The target is an ApeI dehydratase-like domain-containing protein from Bacteroidales.

Target sequence: MIKYLDKMLLENKYYQIKEMKMNQQEGIFRLRLLPDCDIYRGHFPDNPVCPGVCHIETIKECAMRLTGKKLSIVSIKQCRFLAMAAPSICPEVNVTVGVCPVEEGFRVTARISEEAKVYVEFKGLMRV

Starting binder: SLELIKEFLKILKLLAKNSKKAKKIYEKAKKIIENGKSKEEISRKFFRFLNKYFLYGEEFDFD

The predicted pose of the binder on its target:
Amino acid sequence: MIKYLDKMLLENKYYQIKEMKMNQQEGIFRLRLLPDCDIYRGHFPDNPVCPGVCHIETIKECAMRLTGKKLSIVSIKQCRFLAMAAPSICPEVNVTVGVCPVEEGFRVTARISEEAKVYVEFKGLMRV
Amino acid sequence: SLELIKEFLKILKLLAKNSKKAKKIYEKAKKIIENGKSKEEISRKFFRFLNKYFLYGEEFDFD
Repeated sequence: MIKYLDKMLLENKYYQIKEMKMNQQEGIFRLRLLPDCDIYRGHFPDNPVCPGVCHIETIKECAMRLTGKKLSIVSIKQCRFLAMAAPSICPEVNVTVGVCPVEEGFRVTARISEEAKVYVEFKGLMRV
Repeated sequence: SLELIKEFLKILKLLAKNSKKAKKIYEKAKKIIENGKSKEEISRKFFRFLNKYFLYGEEFDFD
């Protein structure tokens, strides 16, 4: 039983998982971005844009689903915000996550993309 | 929720280690939390702040 689902801060509020395909070290997550999320209501919600911190938290939550473990981000080696993402621009995106076990955690690589467009590239270290 | 805001602040702190832009964003975000009078006020101001700072076009490489 995956007990870490209660620890997801964004799932089913900011994004909804439509499909996932996982093996022991890689996962591909098809996400629907939810335009009614409270995160967008801080201003005028008619043109919501995905904050960079939401991309990173989304990647962490996908890594948690892939590994079945609660994770904390310890360090970021690389994070590139290459294109503007928003529910109106890319209502669905793919998050690809790769993990490599290390002492007390995982080295995580991830990408958020749709078709040929890459929105985010990430490399970091996450610990249990 | 306040848990989400705390997590976002941790992420901003990690980005701020080697980015002047992210450090300015992080410091502004901290002031919103420090100056807030209630959970509702902090949440409203924090998410309004995030809608201004998407980090689009930024690249962080911490070799």

Nothing here is measured: all structures and outcomes are computed predictions.

## Mutant 1

Q: True or false: with Leu14Trp + Phe47Arg + Phe60Trp, predicted binding falls below that of the template, the best design so far (here the starting binder).

A: True, far below. In the template, binder Leu14 rests on target Ile73 and Ile76, Phe47 on target Ile39, and Phe60 on target Cys79 and Phe81. The mutant cannot be placed reliably, perhaps because bulk and charge disturb these hydrophobic contacts.

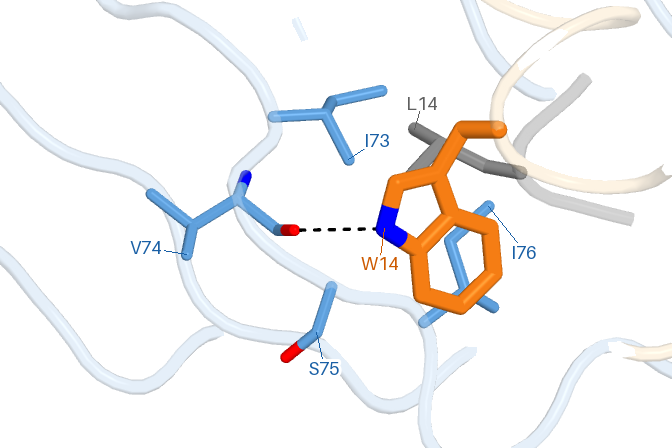
Leu14Trp near target Ile73 and Ile76, with the old side chain gray, the new one orange and target residues blue. The close-ups each come from a single predicted structure, whose polar contacts are dashed; the description keeps to bonds found in a majority of the models.

## Mutant 2

Q: Is Glu7Arg + Phe8Gln + Leu15Tyr a predicted upgrade?

A: No, a large downgrade, with no dependable bound arrangement. On the binder's first helix, Glu7 loses the charge that pairs with target Lys60. Phe8, which covers target Ile39, Val53, Cys54 and Glu57, turns polar, while Leu15, against target Ile56 and Ile76, grows bulkier. Any of these could be responsible.

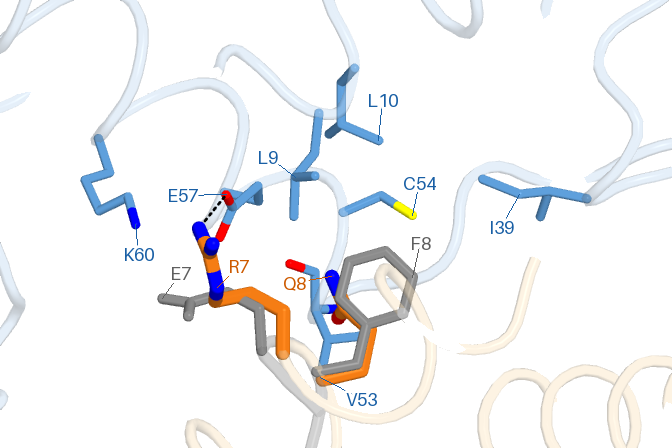
Glu7Arg and Phe8Gln near target Ile39, Val53, Glu57 and Lys60.

## Mutant 3

Q: Could you help me understand how Leu15Val + Asn51Tyr + Asp61Pro affects recognition?

A: Predicted recognition suffers. The shorter Val15 only grazes target Ile76. Tyr51 trades a hydrogen bond to the target's Ile39 backbone for packing on its Phe44 and Val49. Pro61 forfeits a hydrogen bond to target Gln78 and a salt bridge to Arg80, and neighbouring binder Phe62 loses its backbone bond to target Lys77.

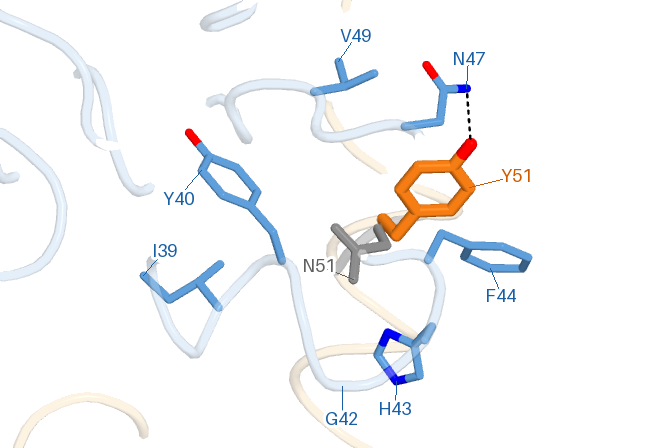
Asn51Tyr near target Ile39, Phe44 and Val49.

## Mutant 4

Q: True or false: Lys52Leu + Asp61Glu weakens predicted binding.

A: False; it is about the same, and the template stays. Binder Lys52 only brushes target His43, so there is little to lose. Glu61 keeps the acid group and its bonds to target Gln78 and Arg80.

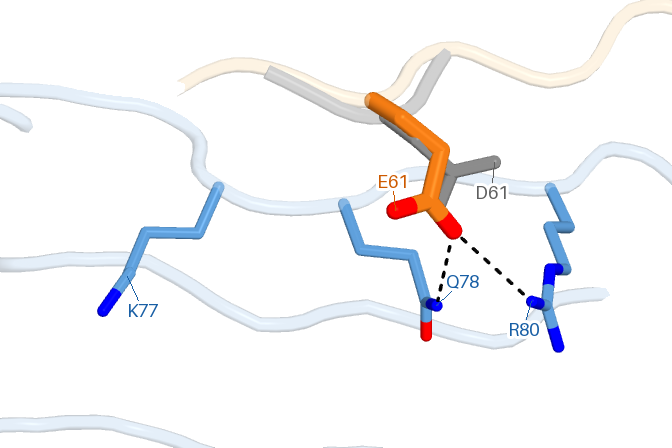
Asp61Glu beside target Gln78 and Arg80.

## Mutant 5

Q: Does Ile11Tyr + Arg44Lys + Asn51Ala upgrade the template?

A: No, it is a steep predicted downgrade, and the binder sits differently. Binder Ile11 nestles against target Val53, Ile56 and Glu57; Tyr11, possibly too large there, instead meets target Cys50, Gly52 and Phe81. Ala51 cannot make asparagine's bond to target Ile39, and position 44 hardly touches the target either way.

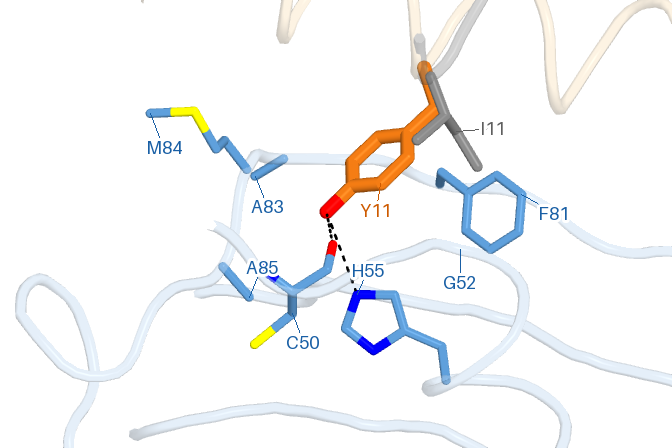
Ile11Tyr near target Cys50, Gly52 and Phe81, with the old binder overlaid on the new pose.

## Mutant 6

Q: What does Glu7Ser + Phe47Tyr + Phe62Tyr do to recognition?

A: Predicted recognition improves, and this becomes the template. Binder Glu7 pairs with target Lys60 but lies near the like-charged Glu57. Ser7 gives up the salt bridge and hydrogen-bonds to that glutamate, plausibly relieving repulsion. Tyr47 adds target Asp38 to its Ile39 contact, while Tyr62 keeps phenylalanine's contacts. The credit cannot be divided.

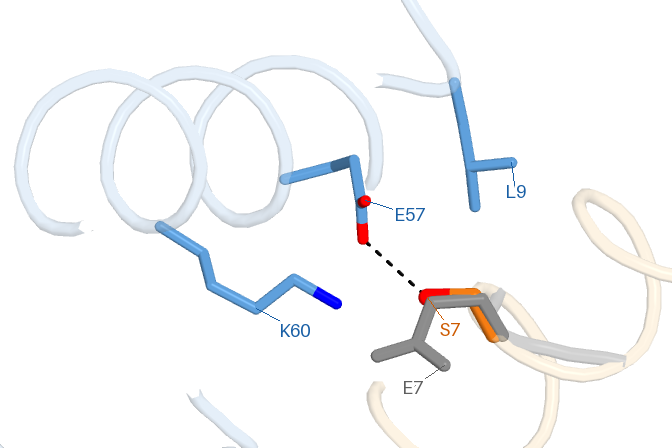
Glu7Ser near target Leu9, Glu57 and Lys60.

## Mutant 7

Q: True or false: with Glu58Asp + Glu59Asp, the binder is expected to bind less well.

A: False; it does about as well, and the template stands. Position 58, on the binder's strand, bonds to target Phe81 through its backbone, which a shorter side chain leaves intact. Asp59 loses touch with target Leu82 but keeps the salt bridge to Arg80.

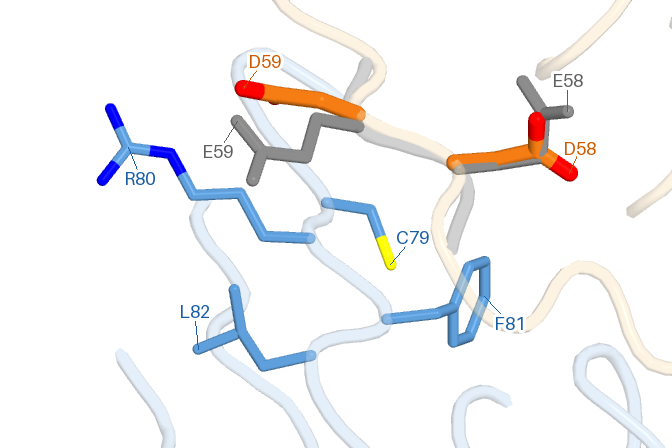
Glu58Asp and Glu59Asp opposite target Arg80, Phe81 and Leu82.

## Mutant 8

Q: Is Leu4Met + Glu58Asp + Asp63Pro an upgrade?

A: No, the prediction is a sideways move, and it is not kept. Binder Met4, still hydrophobic, leaves target Leu9 but holds Leu10 and Ile39. Asp58 retains its backbone bond, and the binder's terminal Asp63 has only a glancing contact with target Lys77 to lose.

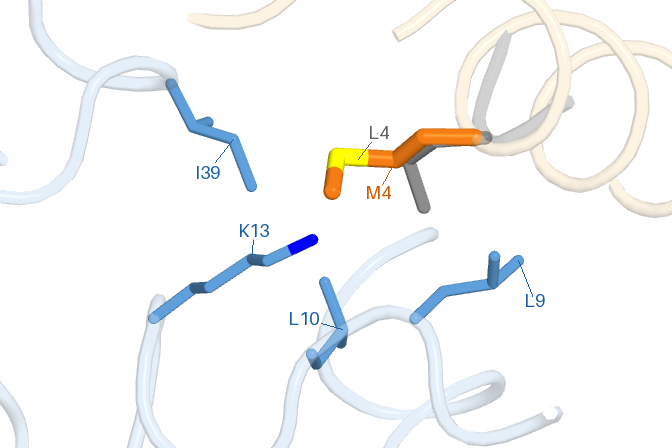
Leu4Met near target Leu9, Leu10 and Ile39.

## Mutant 9

Q: I wonder how Phe54Met + Phe60Leu affects recognition of the target.

A: It suffers in the model. In the binder's loop, Met54 keeps target Val49 and gains Pro51, but loses Met84 and the backbone bond to Gly52. Leu60 keeps its backbone bond to target Cys79 but stops packing on Cys79 and Phe81. Binder Glu59 also loses its salt bridge. Broad aromatic rings may fill these sites better.

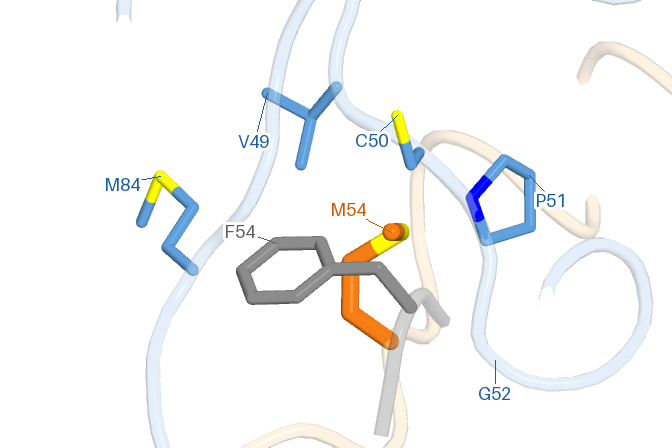
Phe54Met near target Val49, Pro51, Gly52 and Met84.

## Mutant 10

Q: True or false: Leu4Tyr + Phe8Val lowers predicted affinity.

A: True, sharply. Binder Val8 reaches only target Val53, a fraction of the surface phenylalanine covers. Tyr4 picks up target Cys54 but abandons Leu9 and Leu10, and binder Leu50 slips off target Val53. A ring at position 4 apparently cannot replace the one at 8.

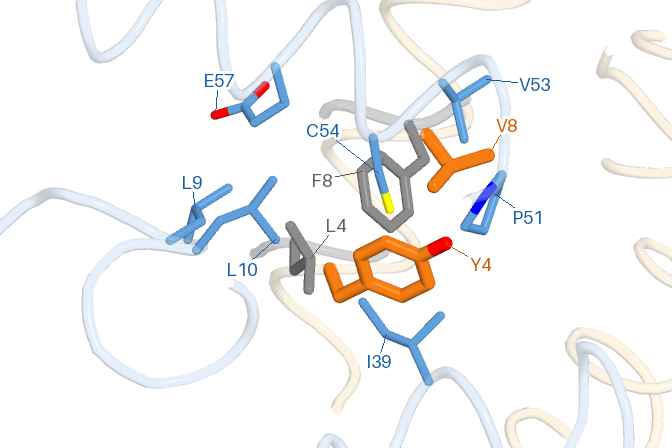
Leu4Tyr and Phe8Val near target Leu9, Leu10, Ile39, Val53 and Cys54.

## Mutant 11

Q: Would Leu4Met + Phe8Met + Leu14Ser be an upgrade?

A: No, a predicted downgrade. Binder Met4 keeps leucine's contacts, but Met8 loses target Cys54 and Glu57, and the small, polar Ser14 loses target Ile73. Since Met4 is tolerated in mutant 8, thinner packing at 8 or 14 is the likelier cause.

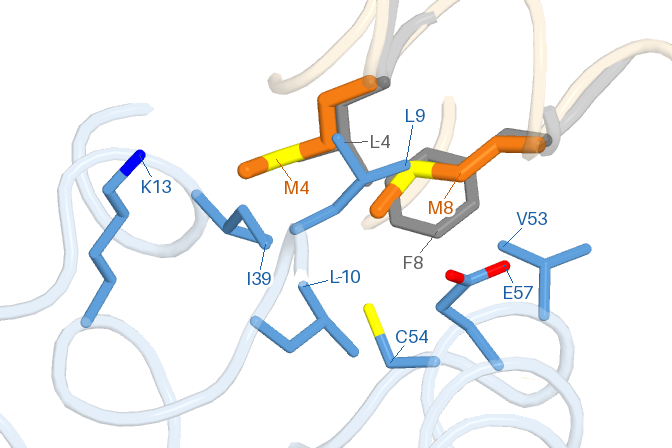
Leu4Met and Phe8Met near target Ile39, Val53, Cys54 and Glu57.

## Mutant 12

Q: Can you explain the effect of Tyr47Val + Arg48Gln on recognition?

A: Recognition is predicted to suffer. On the binder's third helix, Val47 still touches target Ile39 but no longer Asp38, while position 48 is marginal before and after. Losing the ring may matter, though the contacts offer little evidence.

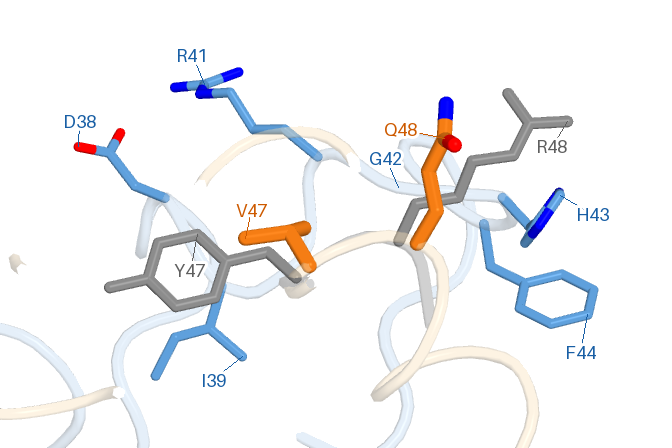
Tyr47Val and Arg48Gln near target Asp38, Ile39, Arg41 and Gly42.

## Mutant 13

Q: True or false: with Leu50Ile + Glu58Asp, predicted binding drops below the template's.

A: False; it improves, and this is the new template. Binder Ile50 keeps target Val53 but releases Pro51, and Asp58 keeps its backbone bond. Binder Leu55 gains target Val49, while Tyr62 loses target Ile76. Asp58 appears in neutral mutants 7 and 8, which hints at Ile50, but neither change is tested alone and the contacts do not clearly explain the gain.

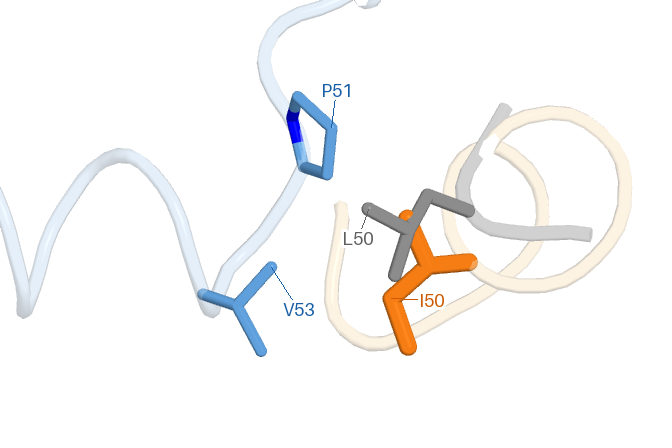
Leu50Ile beside target Pro51 and Val53.

## Mutant 14

Q: Is Ser7Met + Asp61Gly + Asp63Ser an upgrade over this template?

A: No, a computed downgrade. Binder Met7 exchanges the hydrogen bond to target Glu57 for contact with Leu9. Gly61 has no side chain to engage target Gln78 or Arg80, and position 63 remains peripheral. Binder Phe54 also loses its backbone bond to target Gly52. The missing polar bonds probably contribute.

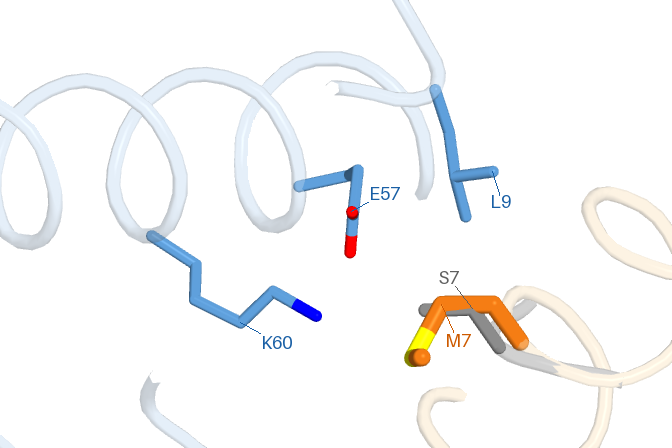
Ser7Met near target Leu9, Glu57 and Lys60.

## Mutant 15

Q: How does recognition respond to Ile11Met + Asp61His?

A: It is predicted to worsen. Binder Met11 keeps isoleucine's partners, although nearby Leu15 loses target Ile56. His61 merely skims target Lys77 and Gln78, with no salt bridge to Arg80. That makes the lost acid the stronger suspect, consistent with the proline, glycine and glutamate variants.

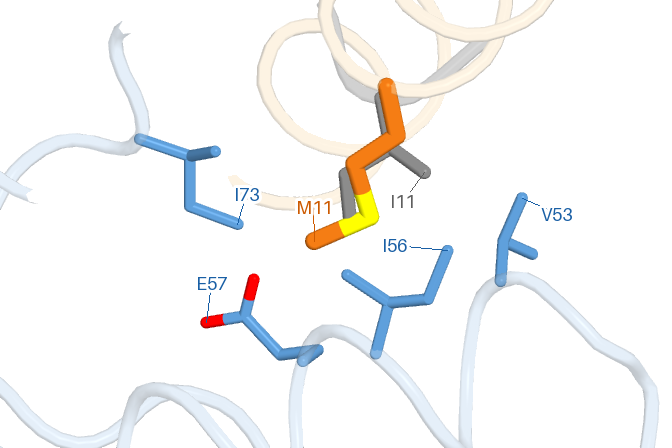
Ile11Met near target Val53, Ile56 and Glu57.

## Mutant 16

Q: True or false: Tyr53His + Phe60Leu + Asp63Gln reduces expected binding.

A: True. Binder His53 loses the backbone bond to target Gly52, as does Phe54. Leu60 touches target Phe81 but leaves Cys79, and binder Gly57 loses its backbone bond to target Phe81. Gln63 newly touches target Arg80, but the loop and strand appear to loosen overall.

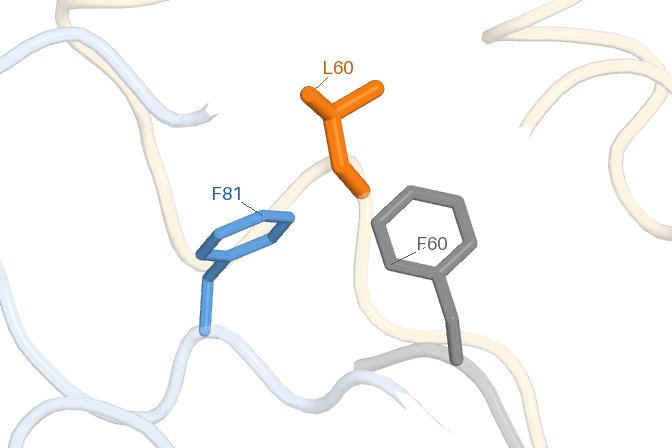
Phe60Leu beside target Phe81, with the old binder overlaid on the new pose.

## What the predictions favor

The best design is mutant 13, carrying Glu7Ser + Phe47Tyr + Leu50Ile + Glu58Asp + Phe62Tyr. Its interface is confidently modelled, and it is predicted to bind better than the starting binder.

Final binder: SLELIKSFLKILKLLAKNSKKAKKIYEKAKKIIENGKSKEEISRKFYRFINKYFLYGDEFDYD

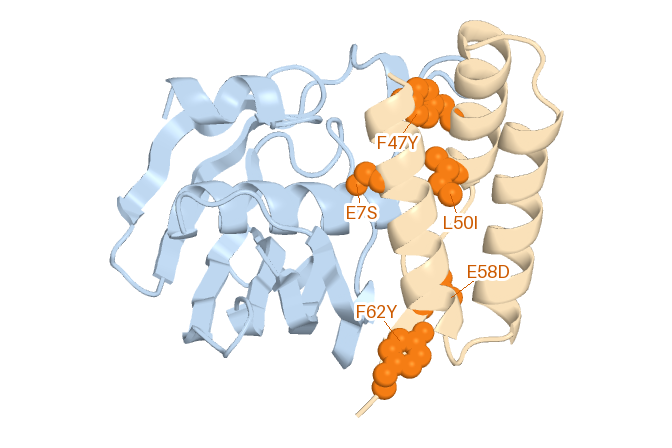
The final complex, with the target pale blue, the binder pale orange and changed side chains as orange spheres.

The predictions favor hydrophobic helix faces over target Ile39, Val53, Ile56 and Ile76. On the binder, that means Phe8, medium-sized nonpolar residues at 4, 11, 14, 15 and 50, and an aromatic at 47. Small, polar Ser7 seems to suit target Glu57, and binder Asn51 bonds to the target's Ile39 backbone.

They also favor a binder loop held against target Gly52 by Tyr53 and Phe54, followed by a strand paired with target residues 77 to 81. That strand does best with Phe60 against target Cys79 and Phe81, and acids of either length at 59 and 61 facing target Arg80. Binder positions 52, 58 and 63 look more forgiving.

The changes to avoid, all judged from combined mutants, are replacing the rings at binder positions 8, 47, 54 or 60, crowding 11, 14 or 15 with bulky aromatics, and removing the acid at 61.